# A nanobody against the helix and loop surface of EthD

This site on EthD, a bacterial ethyl tert-butyl ether degradation protein, posed a mixed chemical problem. A binder had to cover greasy side chains from helices and strands while accommodating nearby charges and the polar backbone of a loop.

Target sequence: MVKIVFCLRRNPAMSTEEFQDYWRNRHASLVAERAASLGILRYVQSHRLQTAAFDYMADERGCHVPPYDGVAELWFGSEKVLTRTKAPPEAALEATRDLIADEARFIDLQNSPIFVAVEHEIL

Starting nanobody: DVQLVESGGGLVQPGGSLRLSCAASGRDFEYLSMGWFRQAPGKAREFVVAISRFGGTKDAVSLEGRFTISRDNAKNTVYLQINSLRPEDTAVYYCASTIIWFGQRVEEPEAWAYWGQGTLVTVSS

Folding the sequences together gives this model.
Amino acid sequence: MVKIVFCLRRNPAMSTEEFQDYWRNRHASLVAERAASLGILRYVQSHRLQTAAFDYMADERGCHVPPYDGVAELWFGSEKVLTRTKAPPEAALEATRDLIADEARFIDLQNSPIFVAVEHEIL
Amino acid sequence: DVQLVESGGGLVQPGGSLRLSCAASGRDFEYLSMGWFRQAPGKAREFVVAISRFGGTKDAVSLEGRFTISRDNAKNTVYLQINSLRPEDTAVYYCASTIIWFGQRVEEPEAWAYWGQGTLVTVSS
């Protein structure tokens, strides 16, 4: 099992609240409706908490890269689902197009890293 | 659905240049990755060059940079500039497109969802 980790920075035209609402209530539905076509087995959104209690956490560790606004995680049964050697079915092409178009509405894509990961459970 | 129509093929002399065009119809050209393949008589279809939706390119190393791809999103068109033509460049040239899922080997013909009918380039000496 592998997952996609998408580290989101919000579209700068949106407030934090607008970004969180769109992501959870609008974009999430599009992902859920298309999950079967794309082979998505699990989808989790982590929304960044912004409270004063955490203001110095990054600096105390020397972490100077600005935090993401959230992280999306998508699980797939195998790497083969992601590294196709065949053209995807039409439904998967359409689902991909729809999600890419919607991502551009609320994500600052140029500053949002995306990568594939394998989990190692330590605890 | 995407339809691709190639044009610009023809007879050229060795050392010459040619520009092929591929007009895409259907919606959402801006989301497509585009590529060129070629097939010489009796040979397998071979990767020439590809371009991503944001202009990143990959070309076949064996072609020594003689093949340049470009795209014009306003005209829904992709181009292949072929320079320093050689007799071995004689082939049917195919335009192809797909939407990249997450990781596809663009050199593989099977990774591409849509194909044109091809345009013949003949390099005669």

Structures and binding changes were all computed predictions, with nothing measured in the lab. Numbering runs sequentially along each chain, not by an antibody scheme. Edited residues belong to the binder, and the residues they contact belong to the target. Each variant was built on the best design so far, the baseline, and its edits were dropped unless noted.

## CDR3 along the target loop

G103R/Q104N changed Gly103, which made a backbone hydrogen bond with target Leu82, and Gln104, which grazed Arg84 and Pro88. The prediction was a far worse binder. No reliable pose emerged, perhaps because arginine crowded the backbone pairing or repelled target Arg84.

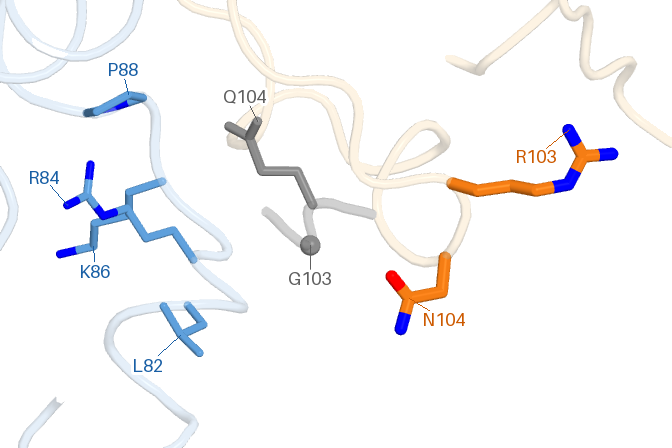
G103R/Q104N overlaid on the baseline pose near Leu82, Arg84 and Pro88, with old side chains gray, new ones orange and target residues blue. Each close-up shows one of several predicted models, with close polar atoms joined by dashes; the text counts only contacts that most of the models share.

F102S/R105W replaced Phe102, which lay against target Ile4 and Leu82, and Arg105, which brushed Arg84. The computed verdict was strongly unfavorable. The binder could not be placed with confidence; either lost hydrophobic contact or tryptophan's bulk could have been responsible.

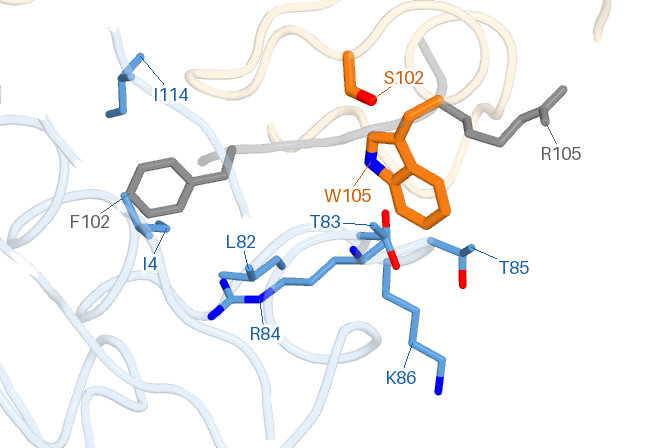
F102S/R105W overlaid on the baseline pose near target Ile4, Leu82 and Arg84.

In L32F/T98V/R105S, Leu32 had no lasting target contact, while Thr98 grazed Leu93 and Arg105 grazed Arg84. With these edits, the binder was expected to outbind the baseline, and all three were carried forward. Ser105 rested on target Thr85, and the backbones of binder Ser105, Ile99 and Gly103 gained hydrogen bonds to Arg84. Phe32 stayed off the target, and Val98 only skimmed Pro88 and Leu93. A small, neutral residue at 105 may have let the loops approach, though no edit was tested alone.

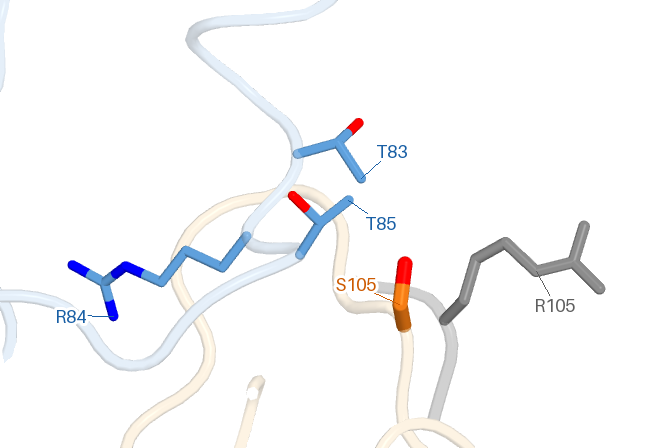
R105S beside target Thr83, Arg84 and Thr85.

## The helix face and its neighbors

I99R/G103L/Y114M altered three contacts. Binder Ile99 lay on target Leu93, Thr96 and Arg97 and hydrogen-bonded to Arg84; Gly103 paired with Leu82 and Arg84; Tyr114 covered Leu93. In short, predicted binding was much worse. There was no dependable pose. Arginine plausibly suited neither the greasy helix face nor Arg97, and leucine may have obstructed the loop pairing.

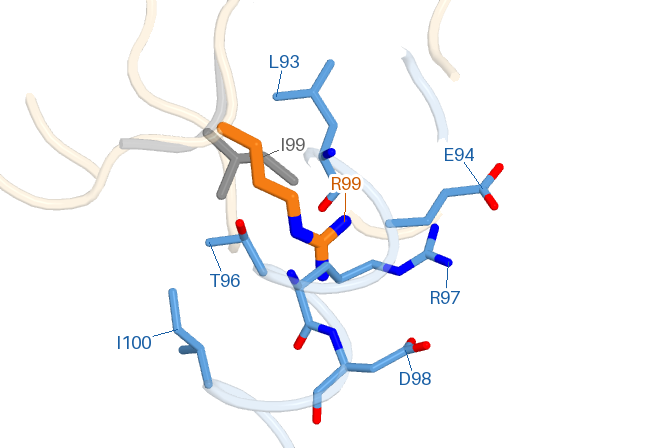
I99R overlaid on the baseline pose near target Leu93, Thr96 and Arg97.

I100V/A111G/Y114R changed binder Ile100, in light contact with target Arg84, Thr96 and Ile100, along with Ala111 on Thr85 and Tyr114 on Leu93. The variant was assessed as a predicted loss. Arg114 formed a salt bridge with target Glu90, but Val100 and Gly111 made only glancing contacts, and binder Ile99 lost Leu93, Arg97 and its bond to Arg84. The charge pair apparently could not repay the lost packing.

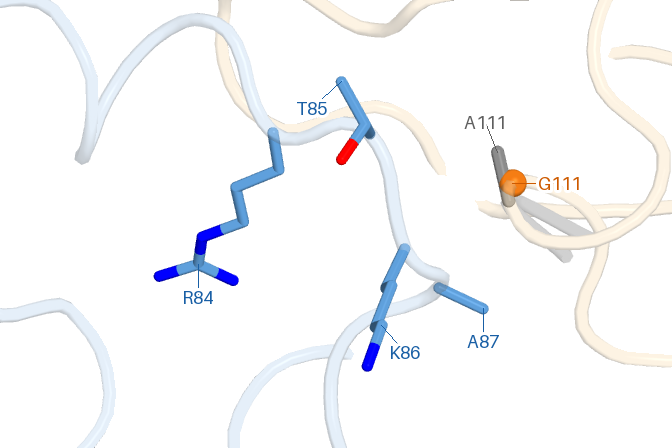
A111G beside target Thr85, Lys86 and Ala87.

W101T/F102Y/Y114T exchanged three aromatics: Trp101 on target Leu38, Arg84 and Thr96; Phe102 on target Ile4, Phe76, Leu82 and Ile114; and Tyr114 on Leu93. Recognition was predicted to deteriorate. Thr101 touched Pro88 and Ala92 instead, Tyr102 kept most of phenylalanine's partners, and Thr114 had no stable contact. The threonines were probably too short to replace the rings.

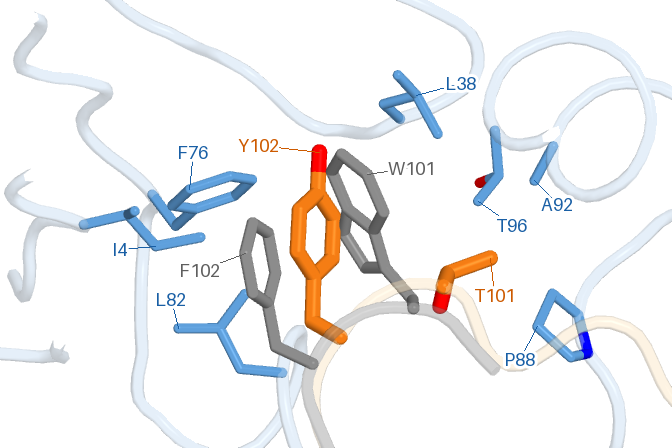
W101T/F102Y among target Ile4, Leu38, Phe76, Leu82, Pro88 and Thr96.

## The loop edge and CDR1

M34F/E110D changed Met34, which had no consistent target contact, and Glu110, whose backbone bonded to that of Ala87. The model gave a better binder, which became the baseline. Phe34 remained off the target and Asp110 kept the same bond, so the contacts did not explain the gain.

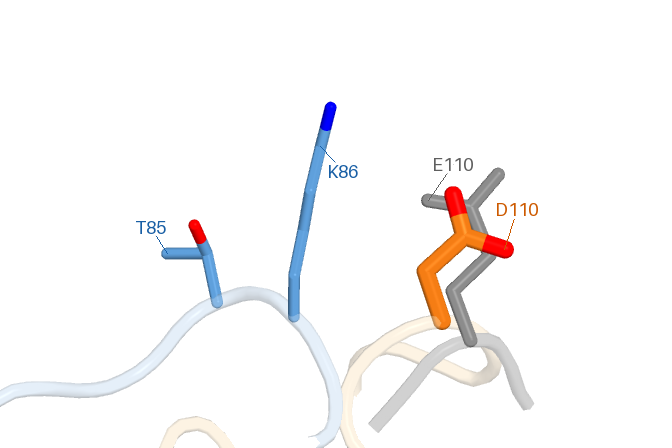
E110D beside target Thr85 and Lys86.

Y31R/G103R/D110S replaced Tyr31, which covered target Arg97, Ile100 and Ala101, and Gly103 and Asp110, backbone partners of Leu82 and Ala87. The predicted effect on binding was very unfavorable. No trustworthy pose was found. Both arginines were introduced near target arginines, so repulsion may have added to crowding at 103.

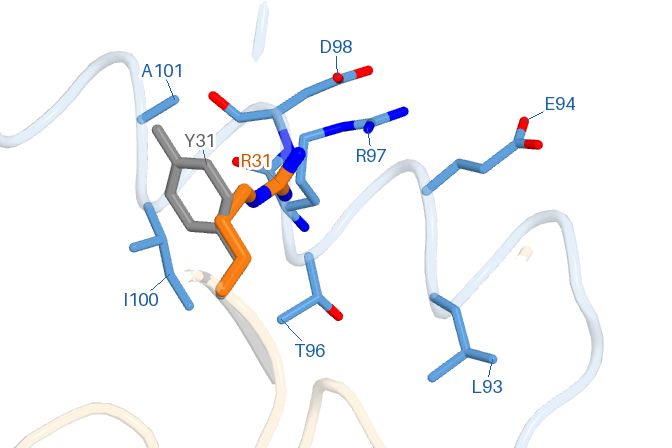
Y31R overlaid on the baseline pose near target Arg97, Ile100 and Ala101.

## The CDR3 tip and the hydrophobic patch

F102V shrank a side chain that touched target Ile4, Phe76, Leu82 and Ile114. With it included, the binder was expected to outperform the baseline, and the edit was kept. Val102 retained only Leu82, but binder Val98 now pressed on Pro88 and Gln104 on Arg84. This edit alone earned the credit, probably because a compact hydrophobic residue let the rest of CDR3 seat better.

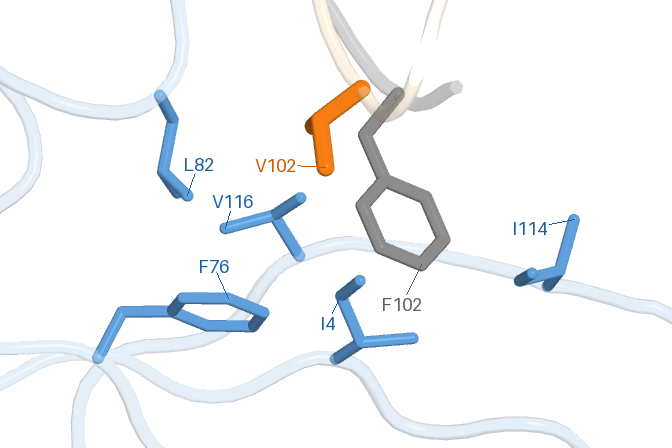
F102V near target Ile4, Phe76, Leu82 and Ile114.

W101T/Y114W changed Tyr114, on target Leu93, and Trp101, which now touched target Leu38, Ile40, Phe76, Thr96 and Leu99 and hydrogen-bonded to the Leu38 backbone. The forecast came out far worse. Trp114 held Leu93, while Thr101 traded all the indole's contacts for Pro88 and a hydrogen bond to Arg84. Binder Val102 reached target Ile4, Phe76 and Val81, but seemingly could not stand in for the missing ring.

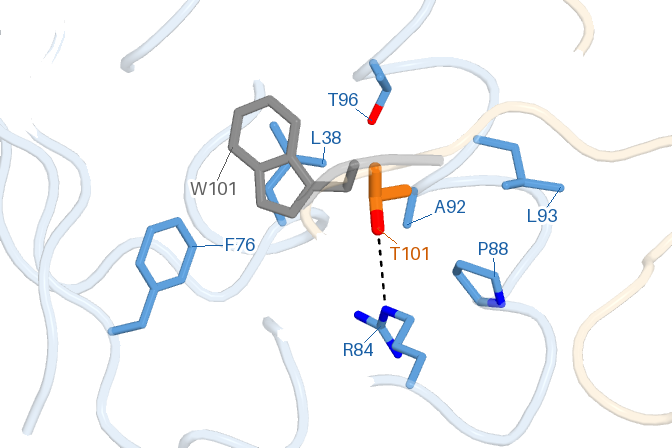
W101T among target Leu38, Phe76, Arg84, Pro88 and Thr96.

V98T/V102F restored two starting residues in place of Val98, on target Pro88, and Val102, on Leu82. The computed result was a large loss. Thr98 only brushed Leu93. Phe102 touched Ile4 and Leu82, but binder Trp101 lost target Ile40 and Leu99, and Gln104 lost Arg84. The larger ring may have kept its neighbors from settling, although Thr98 could share the blame.

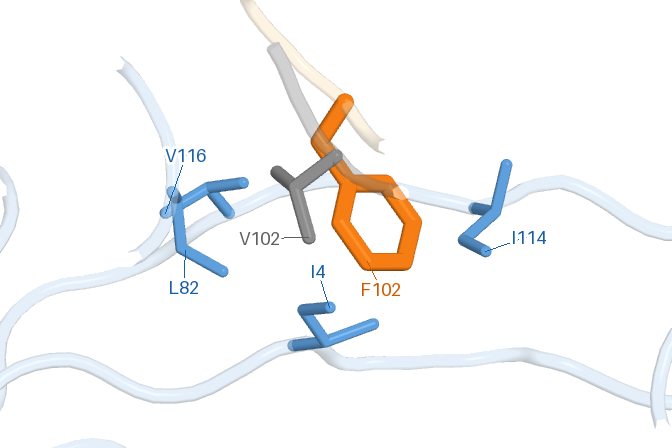
V102F near target Ile4, Leu82, Ile114 and Val116.

## Flanking contacts across the site

Q104E/A111S changed Gln104, against target Arg84, and Ala111, against Thr85. Recognition was expected to deteriorate sharply. No confident placement emerged, leaving the cause unclear. Glutamate beside an arginine might have seemed attractive, but both edits could have raised the cost of shedding water.

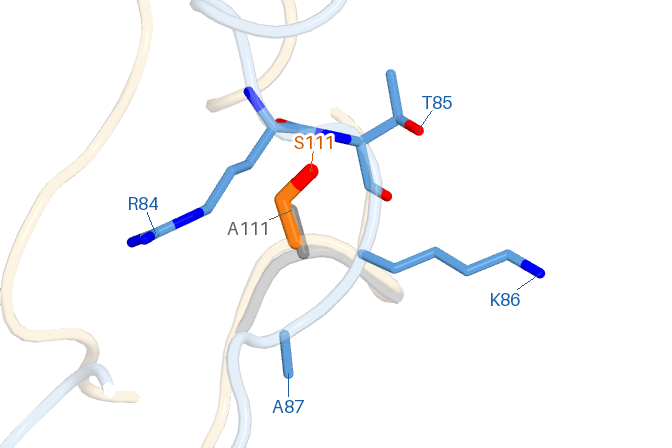
A111S overlaid on the baseline pose near target Arg84, Thr85 and Lys86.

V98T/V102L/A111S replaced the residues resting on target Pro88, Leu82 and Thr85, respectively. The prediction was a worse binder. Thr98 barely reached Pro88, Leu102 moved to Ile4 and Phe76, and Ser111 touched Thr85 and Lys86. Binder Ile99 and Tyr114 gained hydrogen bonds, but Trp101 lost Ile40 and Phe76, and Gln104 lost Arg84. Extra bulk at 102 may again have displaced the tryptophan.

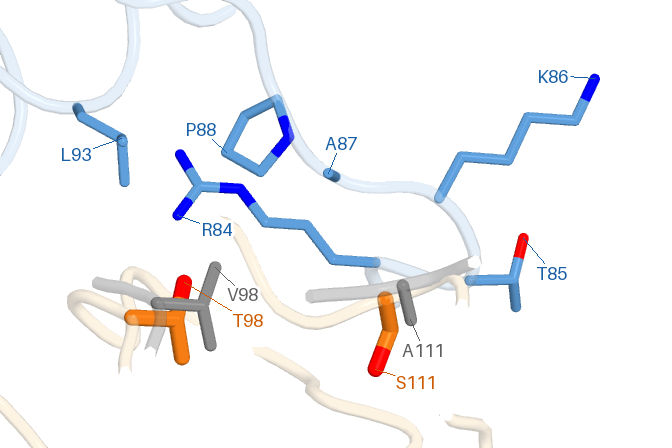
A111S/V98T near target Thr85, Lys86, Pro88 and Leu93.

V102Y/Q104V altered Val102, on target Leu82, and Gln104, on Arg84. The modelled verdict was heavily unfavorable. Tyr102 added Ile4 and Phe76, and Val104 kept Arg84, yet binder Trp101 lost Phe76 and Val98 lost Pro88. The tyrosine may have competed with the tryptophan for space, though its effect was not isolated.

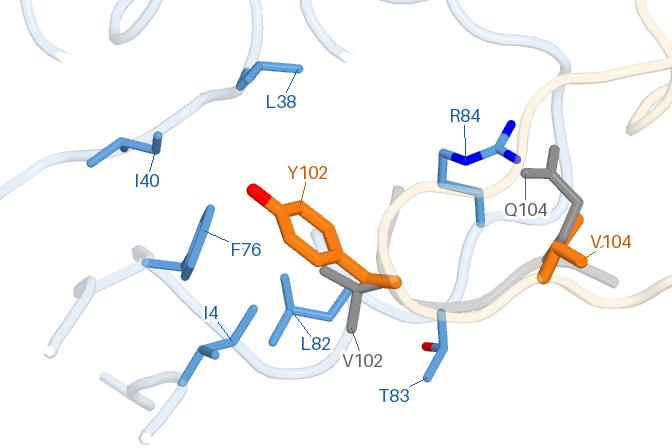
V102Y/Q104V near target Ile4, Phe76, Leu82 and Arg84.

Y31V/G103N/D110Y changed Tyr31, on target Arg97, Ile100 and Ala101, together with Gly103, paired with Leu82 and Arg84, and Asp110, paired with Ala87. With these edits, the binder was predicted to fall far behind the baseline. Its pose could not be established. Like every other variant replacing Gly103, it carried further edits, so a lack of room at 103 remained an inference.

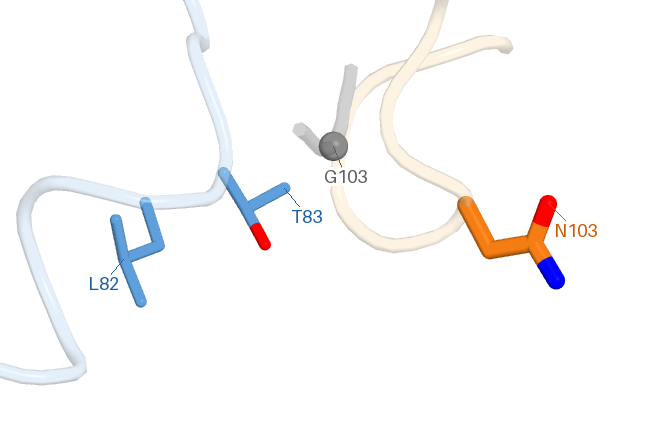
G103N overlaid on the baseline pose near target Leu82 and Thr83.

## What the target wants from a binder

The best design carried L32F/M34F/T98V/F102V/R105S/E110D. It had a confidently modelled interface and was predicted to bind far better than the start.

Final nanobody: DVQLVESGGGLVQPGGSLRLSCAASGRDFEYFSFGWFRQAPGKAREFVVAISRFGGTKDAVSLEGRFTISRDNAKNTVYLQINSLRPEDTAVYYCASVIIWVGQSVEEPDAWAYWGQGTLVTVSS

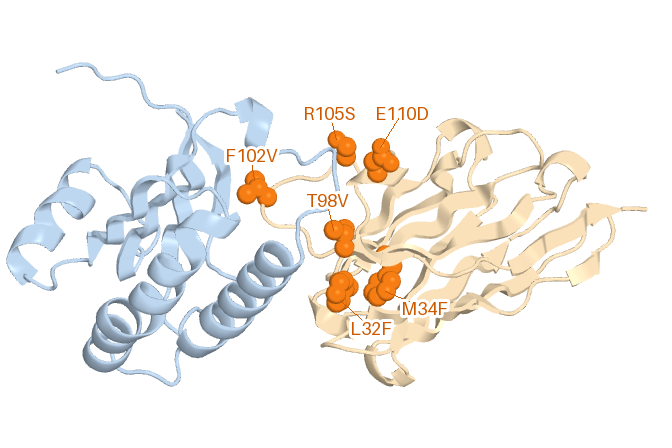
The final complex, with the target pale blue, the binder pale orange and side chains that differ from the start as orange spheres.

The predictions favored a large aromatic, Trp101, in the target patch around Leu38, Ile40 and Phe76, with compact Val102 beside it on Leu82. Across the helix and adjoining Pro88, they favored the nonpolar surfaces of binder Tyr31, Val98, Ile99 and Tyr114. Along the target loop, they favored backbone pairing through Gly103, small neutral Ser105 and Asp110, supported by Gln104 and Ala111.

They disfavored variants that shrank Trp101, enlarged Val102, gave position 103 a side chain, or added arginine near target Arg84 or Arg97. Only the preference for valine over phenylalanine at 102 came from a lone edit. Extra contacts at one position were a poor guide when they came at the expense of neighboring packing.